# Reshaping an antibody interface on a Pseudomonas DUF1799 protein

A tryptophan on a helix, close to a phenylalanine and an arginine, marks the site examined here. The target is a DUF1799 domain-containing protein from an unclassified Pseudomonas, and the binder is an antibody Fv. All structures and binding outcomes were predicted by computer, not measured.

Target sequence: MTRADLPEVEHEVLADAWPAFRLFEAMSTQWRVGMGGAIGLDYSAIPPTASMLGMKRKEITEAFHDLRVMEAEALLIMSESK

Starting antibody: VH: QVQLQESGPGLVAPSQSLSITCTVSGFLLGLGLLNWVRQPPGKGLEWLGMIFLRGYKSYNSALKSRLSISKDNSKSQVFLKMNSLHTDDTARYYCARFSVLGDSYWGQGTTLTVSS VL: DIVLTQSPASLSASVGETVTITCRASGNVDNYLAWYQQKQGKSPQLLVYYVSNLADGVPSRFSGSGSGTQYSLKINSLQPEDFGSYYCQHSYKPPFTFGGGTKLEIK

Co-folded model of the target and the binder:
Amino acid sequence: MTRADLPEVEHEVLADAWPAFRLFEAMSTQWRVGMGGAIGLDYSAIPPTASMLGMKRKEITEAFHDLRVMEAEALLIMSESK
Amino acid sequence: QVQLQESGPGLVAPSQSLSITCTVSGFLLGLGLLNWVRQPPGKGLEWLGMIFLRGYKSYNSALKSRLSISKDNSKSQVFLKMNSLHTDDTARYYCARFSVLGDSYWGQGTTLTVSS
Amino acid sequence: DIVLTQSPASLSASVGETVTITCRASGNVDNYLAWYQQKQGKSPQLLVYYVSNLADGVPSRFSGSGSGTQYSLKINSLQPEDFGSYYCQHSYKPPFTFGGGTKLEIK
Repeated sequence: MTRADLPEVEHEVLADAWPAFRLFEAMSTQWRVGMGGAIGLDYSAIPPTASMLGMKRKEITEAFHDLRVMEAEALLIMSESK
Repeated sequence: QVQLQESGPGLVAPSQSLSITCTVSGFLLGLGLLNWVRQPPGKGLEWLGMIFLRGYKSYNSALKSRLSISKDNSKSQVFLKMNSLHTDDTARYYCARFSVLGDSYWGQGTTLTVSS
Repeated sequence: DIVLTQSPASLSASVGETVTITCRASGNVDNYLAWYQQKQGKSPQLLVYYVSNLADGVPSRFSGSGSGTQYSLKINSLQPEDFGSYYCQHSYKPPFTFGGGTKLEIK
């Protein structure tokens, strides 16, 4: 899923994806970093972070694809800020 | 230290447009969720909308046709625009970052008066 | 949109009393419910998030509870600094609506 696959937000469409957004924001301190900056999220931190948010395993699984889309977009934003 | 600061025109005539700027420091704006909230004098808080990442946006359903939220990540600024102002739009306007994990950062707010 | 209905709209109580403010949601908010205090002329300040977690620096006389569509904020042993307005807000899904507010006046 690319950024183009997430529609311009109407609250109902964004509401369907909101658990993934919540997880992504909660993961804000869990970036793996290399010599050129952030590489990606530390996926080993997903289960404990999601547990603190009260997410069930099915919700995490369903959110994972959207989480990867947000991860990719965030990496682009961080690279543009340099 | 996270800081948010609103700036706006103060006084605007009816039917004109509003532009308010939120300047953010202490976190990377491009990755954070940013909200707009207003409060008419003597009344409650009203959520206006939010922006996340490059352009994930959501708006208050009743105001959606008149609202636009945008940002400039390089300047750490978020913009609220509202068209076709009414006197009922007189309020204090806040930008805020809040999350389910207990983050809560609010600007001090900026007052908009809509009056002839 | 999920509508949050607070009650009471206003409340007067004496120092040392215990008060309870309620917030009822028109749909399930799955415990993504926060409480704010706002003193006149100031920005809102977070008291409680995710139903029952106290924000940093909030006195233990504040407590939150509830589930599903019904939530409460309890203030034990009211102090003079507790007067002001209280708002619930959900973060279950956009729009992140606020309750109508409760104005707490202390005699």

Numbering is sequential along each chain. Antibody residues are labelled heavy-chain or light-chain, and all others belong to the target. Each design was built on and compared with the reference, the best design up to that point.

## Design 1

Heavy-chain Y56I/R97V with light-chain Y32F left predicted binding about level, and the starting antibody remained the reference. The mutations removed, respectively, a hydrogen bond to Glu73, a salt bridge to Glu25 and a hydrogen bond to the Leu53 backbone. New packing against Val13 and Leu53 may have compensated.

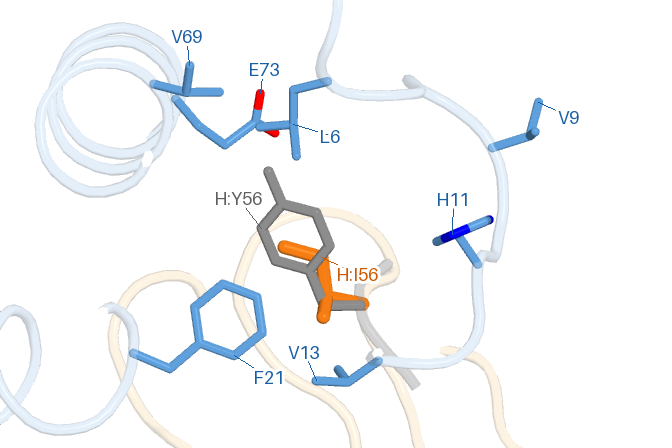
Heavy-chain Y56I near target Val13, Phe21 and Glu73, with the old side chain gray, the new one orange and target residues blue. The close-ups each come from a single predicted structure, whose polar contacts are dashed; the text goes by what most predictions agree on, which may be fewer bonds.

## Design 2

Heavy-chain G30S/L33K with light-chain S91T was predicted to weaken binding and was dropped. Heavy-chain Lys33 kept its packing on Trp18 and added a salt bridge to Glu25, while heavy-chain Ser30 only grazed Ile77. Light-chain Thr91 lost the backbone hydrogen bond to Arg22. Burying a charge costs solvation energy, which the new bridge may not have repaid.

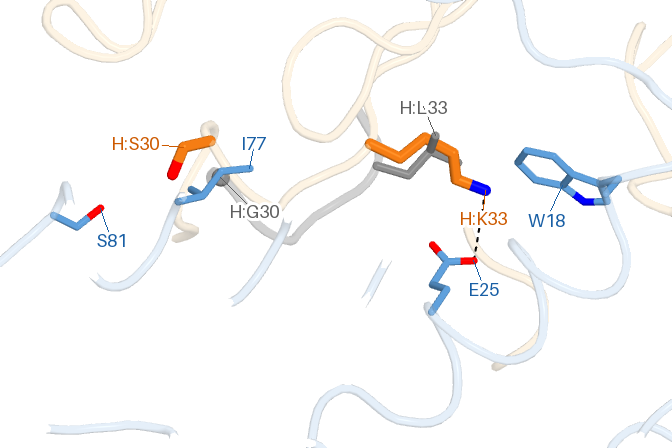
Heavy-chain L33K/G30S with target Trp18, Glu25 and Ile77.

## Design 3

Heavy-chain L53F/R54S with light-chain Y32I underperformed in silico and was discarded. In CDR-H2, the phenylalanine reached the same residues as the leucine, including Phe24 and Met70, but the short serine gave up a salt bridge to Glu80 and packing on Ile77. Light-chain Ile32 could not hydrogen-bond to the Leu53 backbone. The mutations seemingly shed contacts for little return.

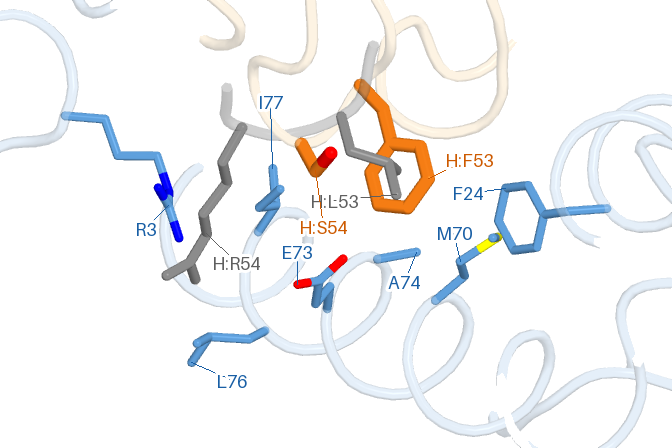
Heavy-chain L53F/R54S with target Phe24, Met70, Glu73 and Ile77.

## Design 4

Heavy-chain L101F made no clear difference to computed binding and was not kept. This CDR-H3 leucine had packed against Ala26 and Leu53, whereas the larger ring held only Ala26.

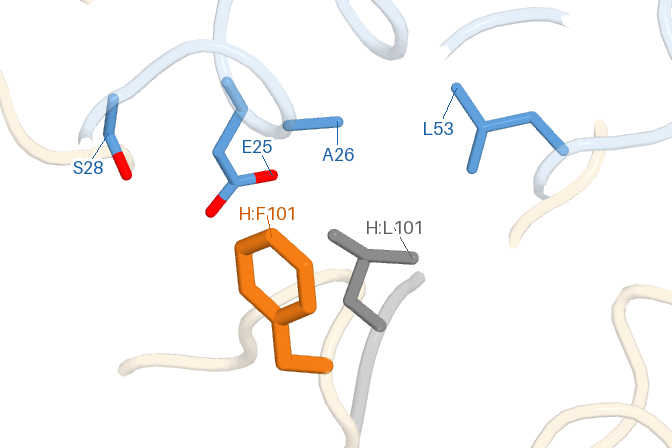
Heavy-chain L101F beside target Ala26 and Leu53.

## Design 5

Heavy-chain R97N/V100W with light-chain K93F performed like the reference in silico, so the reference stood. Heavy-chain Trp100 extended its packing to Glu25, and light-chain Phe93 reached Trp18 as well as Ala15. These additions may have offset the Glu25 salt bridge lost with heavy-chain Arg97.

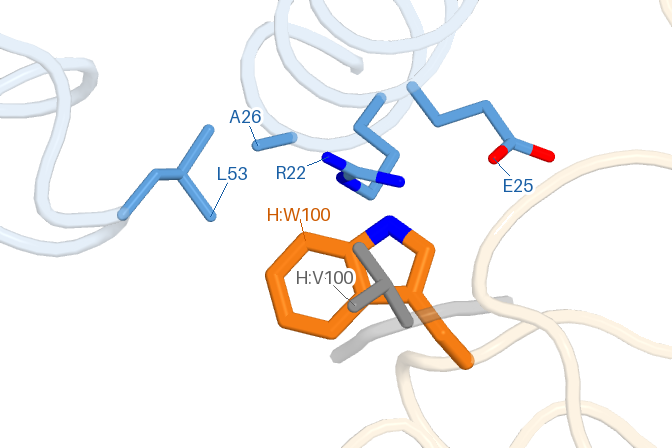
Heavy-chain V100W among target Arg22, Glu25 and Leu53.

## Design 6

Light-chain P94F was neutral for predicted binding and was set aside. The CDR-L3 ring kept the proline's contact with Trp18 and added Val13, but heavy-chain Met50 came off Trp18, suggesting a mere exchange of packing.

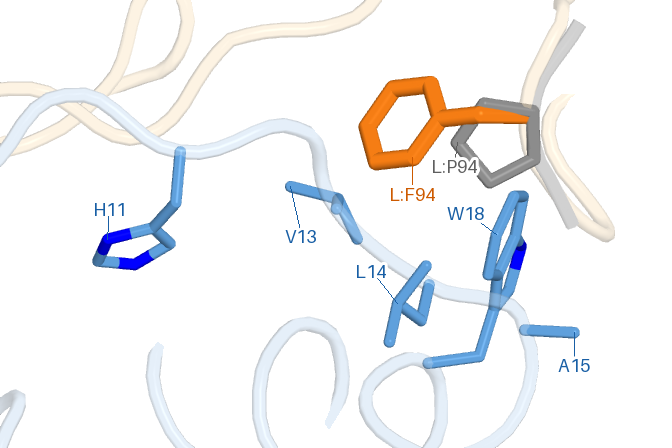
Light-chain P94F next to target Val13 and Trp18.

## Design 7

Heavy-chain F52I was predicted to strengthen binding and became the reference. The smaller, branched side chain stayed on Phe21 and let go of Phe24. Elsewhere, heavy-chain Leu28 packed on Ile77, and backbone hydrogen bonds formed from heavy-chain Arg54 to Glu73 and from light-chain Ser91 to Trp18. Trimming the CDR-H2 ring probably let the surrounding loops settle more closely.

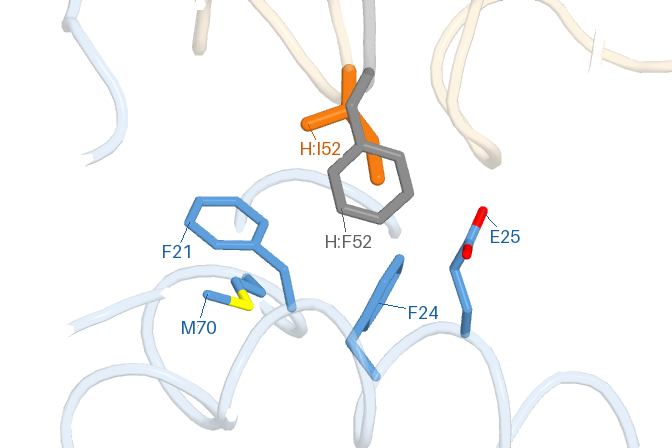
Heavy-chain F52I with target Phe21 and Phe24.

## Design 8

Heavy-chain L31I/Y56W/S58D brought neither a predicted gain nor a loss and was not adopted. In that order, the new residues added packing on Phe24, a hydrogen bond to His11 and another to the Ala15 backbone. However, the tryptophan left Val13 and Phe21, and heavy-chain Gly55 lost its backbone pairing with His11, perhaps cancelling the benefit.

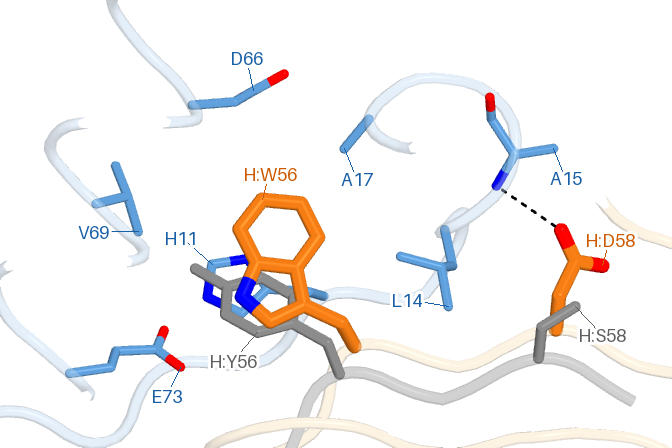
Heavy-chain Y56W/S58D near target His11, Ala15 and Glu73.

## Design 9

With heavy-chain L28Y/I52P/L53F, computed binding went down and the reference stayed. The CDR-H1 tyrosine lost Met78 and Ser81, the proline still touched Phe21, and the phenylalanine lost Ala74. Hydrogen bonds from heavy-chain Arg54 and Tyr56 to Glu73 also vanished, possibly because proline's restricted backbone distorted CDR-H2.

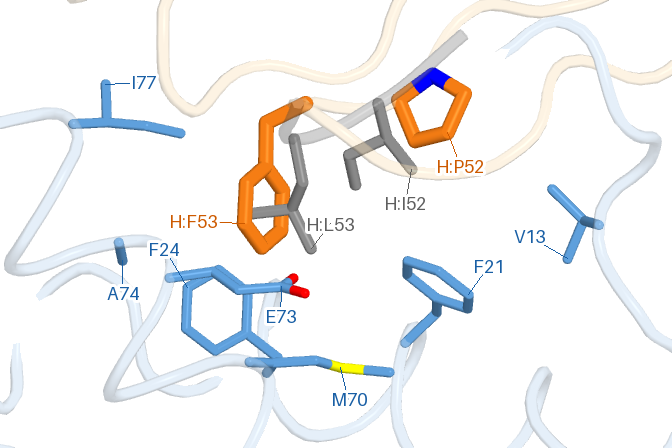
Heavy-chain L53F/I52P with target Phe21, Phe24, Met70 and Glu73.

## Design 10

Heavy-chain L33N with light-chain Y92S left computed binding essentially unchanged and was not retained. The asparagine traded packing on Trp18 for a side-chain hydrogen bond to Glu25. Both mutated positions kept their backbone hydrogen bonds, to Glu25 and Arg22 respectively, which may explain the tolerance.

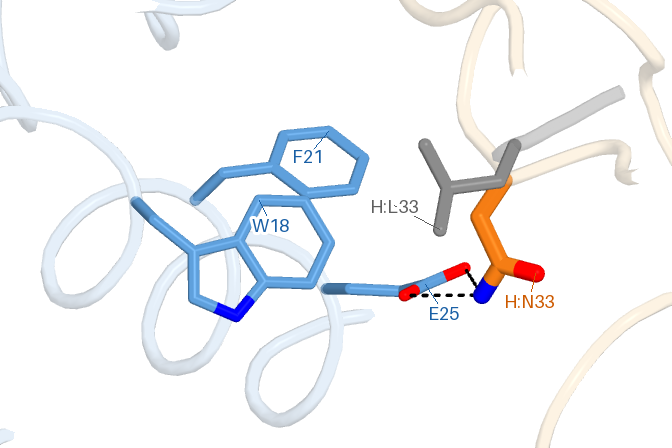
Heavy-chain L33N with target Trp18, Phe21 and Glu25.

## Design 11

Heavy-chain Y56P/S58Y with light-chain P94G produced a large predicted loss and was rejected. Heavy-chain Pro56 surrendered the tyrosine's hydrogen bond to Glu73 and most of its packing, while light-chain Gly94 scarcely reached Trp18. Although heavy-chain Tyr58 found Glu12 and Trp18, the antibody shifted on the target. Larger replacements had been tolerated at heavy-chain 56 and light-chain 94, so lost bulk or altered loop geometry was the likely cause.

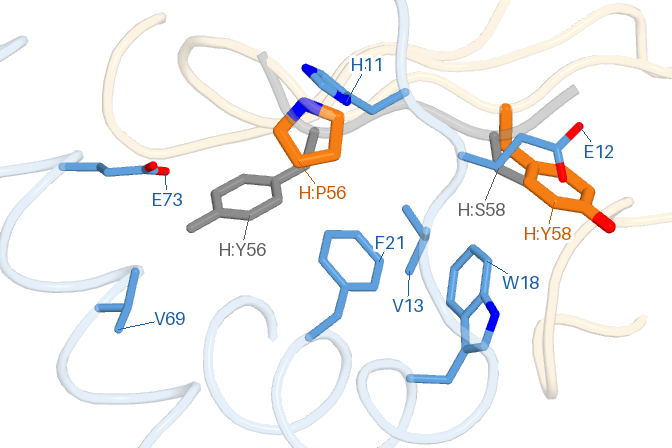
Heavy-chain Y56P/S58Y near target Glu12, Trp18 and Glu73.

## Design 12

Heavy-chain L29F/Y59D/V100G was predicted to weaken binding and went no further. The first two positions had little or no target contact before or after. Glycine, however, erased the valine's packing on Arg22 and Ala26, a plausible cost given that tryptophan had been tolerated there.

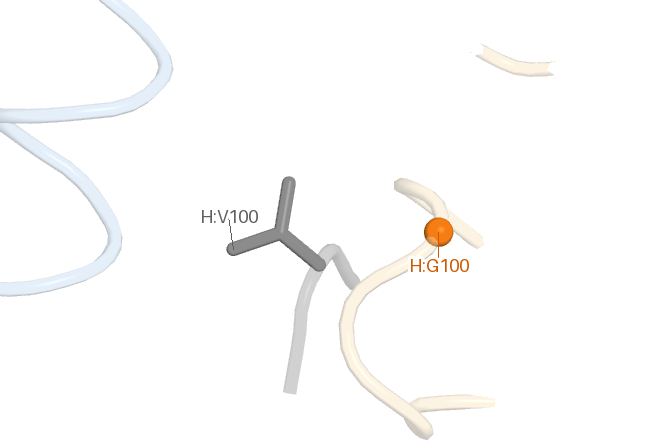
Heavy-chain V100G, with the old antibody laid onto the new pose and no target residue close enough to draw.

## Design 13

Heavy-chain L31I/G55V matched the reference in silico without replacing it. The CDR-H1 isoleucine exchanged Ile77 for Phe24 and Trp31, staying on hydrophobic surface. The valine lost the glycine's backbone pairing with His11 and only brushed Glu8 and Glu10.

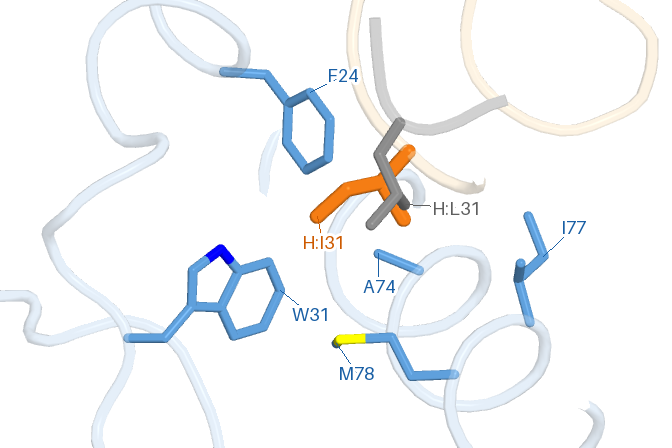
Heavy-chain L31I among target Phe24, Trp31, Ala74 and Met78.

## Design 14

Heavy-chain G30A/L33A/K57R gave a predicted gain and became the reference. Heavy-chain Ala30 packed on Ile77, which glycine had hardly reached. Heavy-chain Ala33 released Trp18 but kept its backbone hydrogen bond to Glu25. The arginine moved the lysine's salt bridge from Glu10 to Glu8 and preserved backbone pairing with His11 and Val13.

Nearby, heavy-chain Leu31 moved onto Ser28 and Trp31, and heavy-chain Tyr59 hydrogen-bonded to Glu10. The loops may have seated better, though no single mutation could be credited.

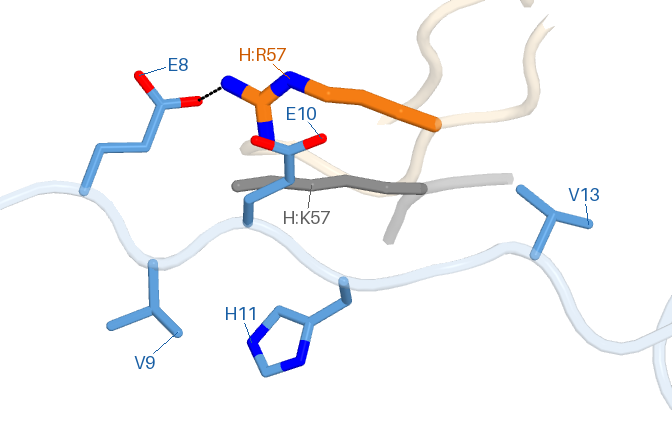
Heavy-chain K57R alongside target Glu8, Glu10, His11 and Val13.

## Design 15

Heavy-chain R57T with light-chain K93Y outperformed the reference in silico and replaced it. Threonine exchanged the Glu8 salt bridge for a hydrogen bond to Glu10, keeping the backbone pairing. The tyrosine spread across Ala15, Trp18 and Pro19, where lysine had packed only on Ala15. Either could have helped, although phenylalanine at light-chain 93 had brought no net benefit alongside other mutations in design 5.

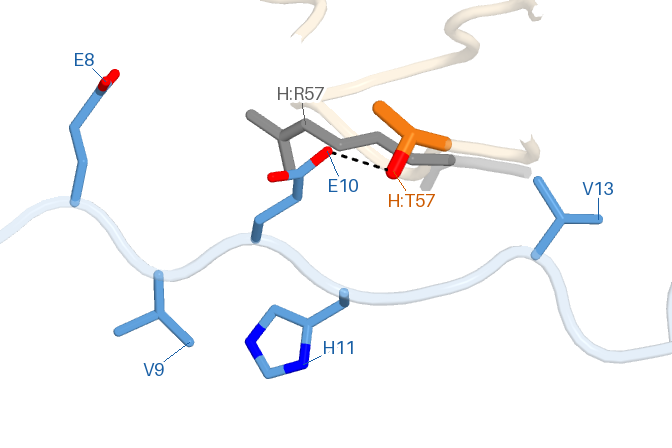
Heavy-chain R57T alongside target Glu10, His11 and Val13.

## Design 16

Computed binding fell with heavy-chain T57I/Y59V and light-chain Y93N, and the reference was retained. Both heavy-chain mutations removed hydroxyls that had bonded to Glu10, although the backbone pairing survived. The small light-chain asparagine only skimmed the patch around Trp18. Lost hydrogen bonding and lost packing could each have contributed.

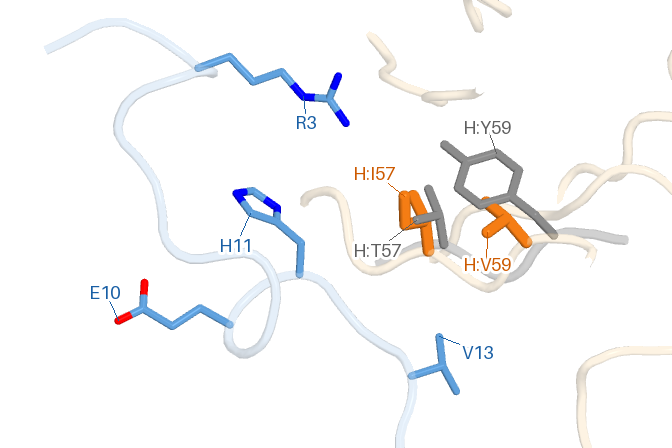
Heavy-chain T57I/Y59V near target Glu10, His11 and Val13.

## What the target wants from a binder

Design 15 was the best overall, with a confidently modelled interface and a large predicted gain over the start. It carried heavy-chain G30A/L33A/F52I/K57T and light-chain K93Y.

Final antibody: VH: QVQLQESGPGLVAPSQSLSITCTVSGFLLALGALNWVRQPPGKGLEWLGMIILRGYTSYNSALKSRLSISKDNSKSQVFLKMNSLHTDDTARYYCARFSVLGDSYWGQGTTLTVSS VL: DIVLTQSPASLSASVGETVTITCRASGNVDNYLAWYQQKQGKSPQLLVYYVSNLADGVPSRFSGSGSGTQYSLKINSLQPEDFGSYYCQHSYYPPFTFGGGTKLEIK

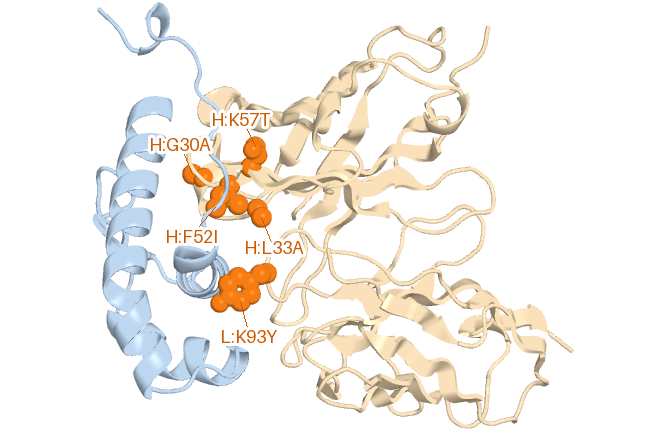
The final complex, with the target pale blue, the antibody pale orange and the side chains that differ from the start as orange spheres.

The predictions favored hydrophobic cover for the target's helices. Light-chain Tyr93, Pro94 and Phe96 surrounded Trp18, heavy-chain Ile52 and Leu53 covered Phe21, and heavy-chain Val100 and Leu101 met Leu53. Isoleucine over phenylalanine at heavy-chain 52 was the only improvement isolated to one mutation. Alanines at heavy-chain 30 and 33 were favored as part of a group.

Along the target's loop, the favored arrangement paired the backbone of heavy-chain 57 with His11 and Val13, and offered Glu10 hydroxyls from heavy-chain Thr57 and Tyr59. Salt bridges to Glu8 and Glu25 appeared dispensable.

The predictions disfavored combinations that put proline into CDR-H2, lysine at heavy-chain 33 or phenylalanine at heavy-chain 53, as well as those that stripped packing from heavy-chain 54, 56 or 100, or light-chain 93 or 94. Extra bulk alone brought no predicted benefit.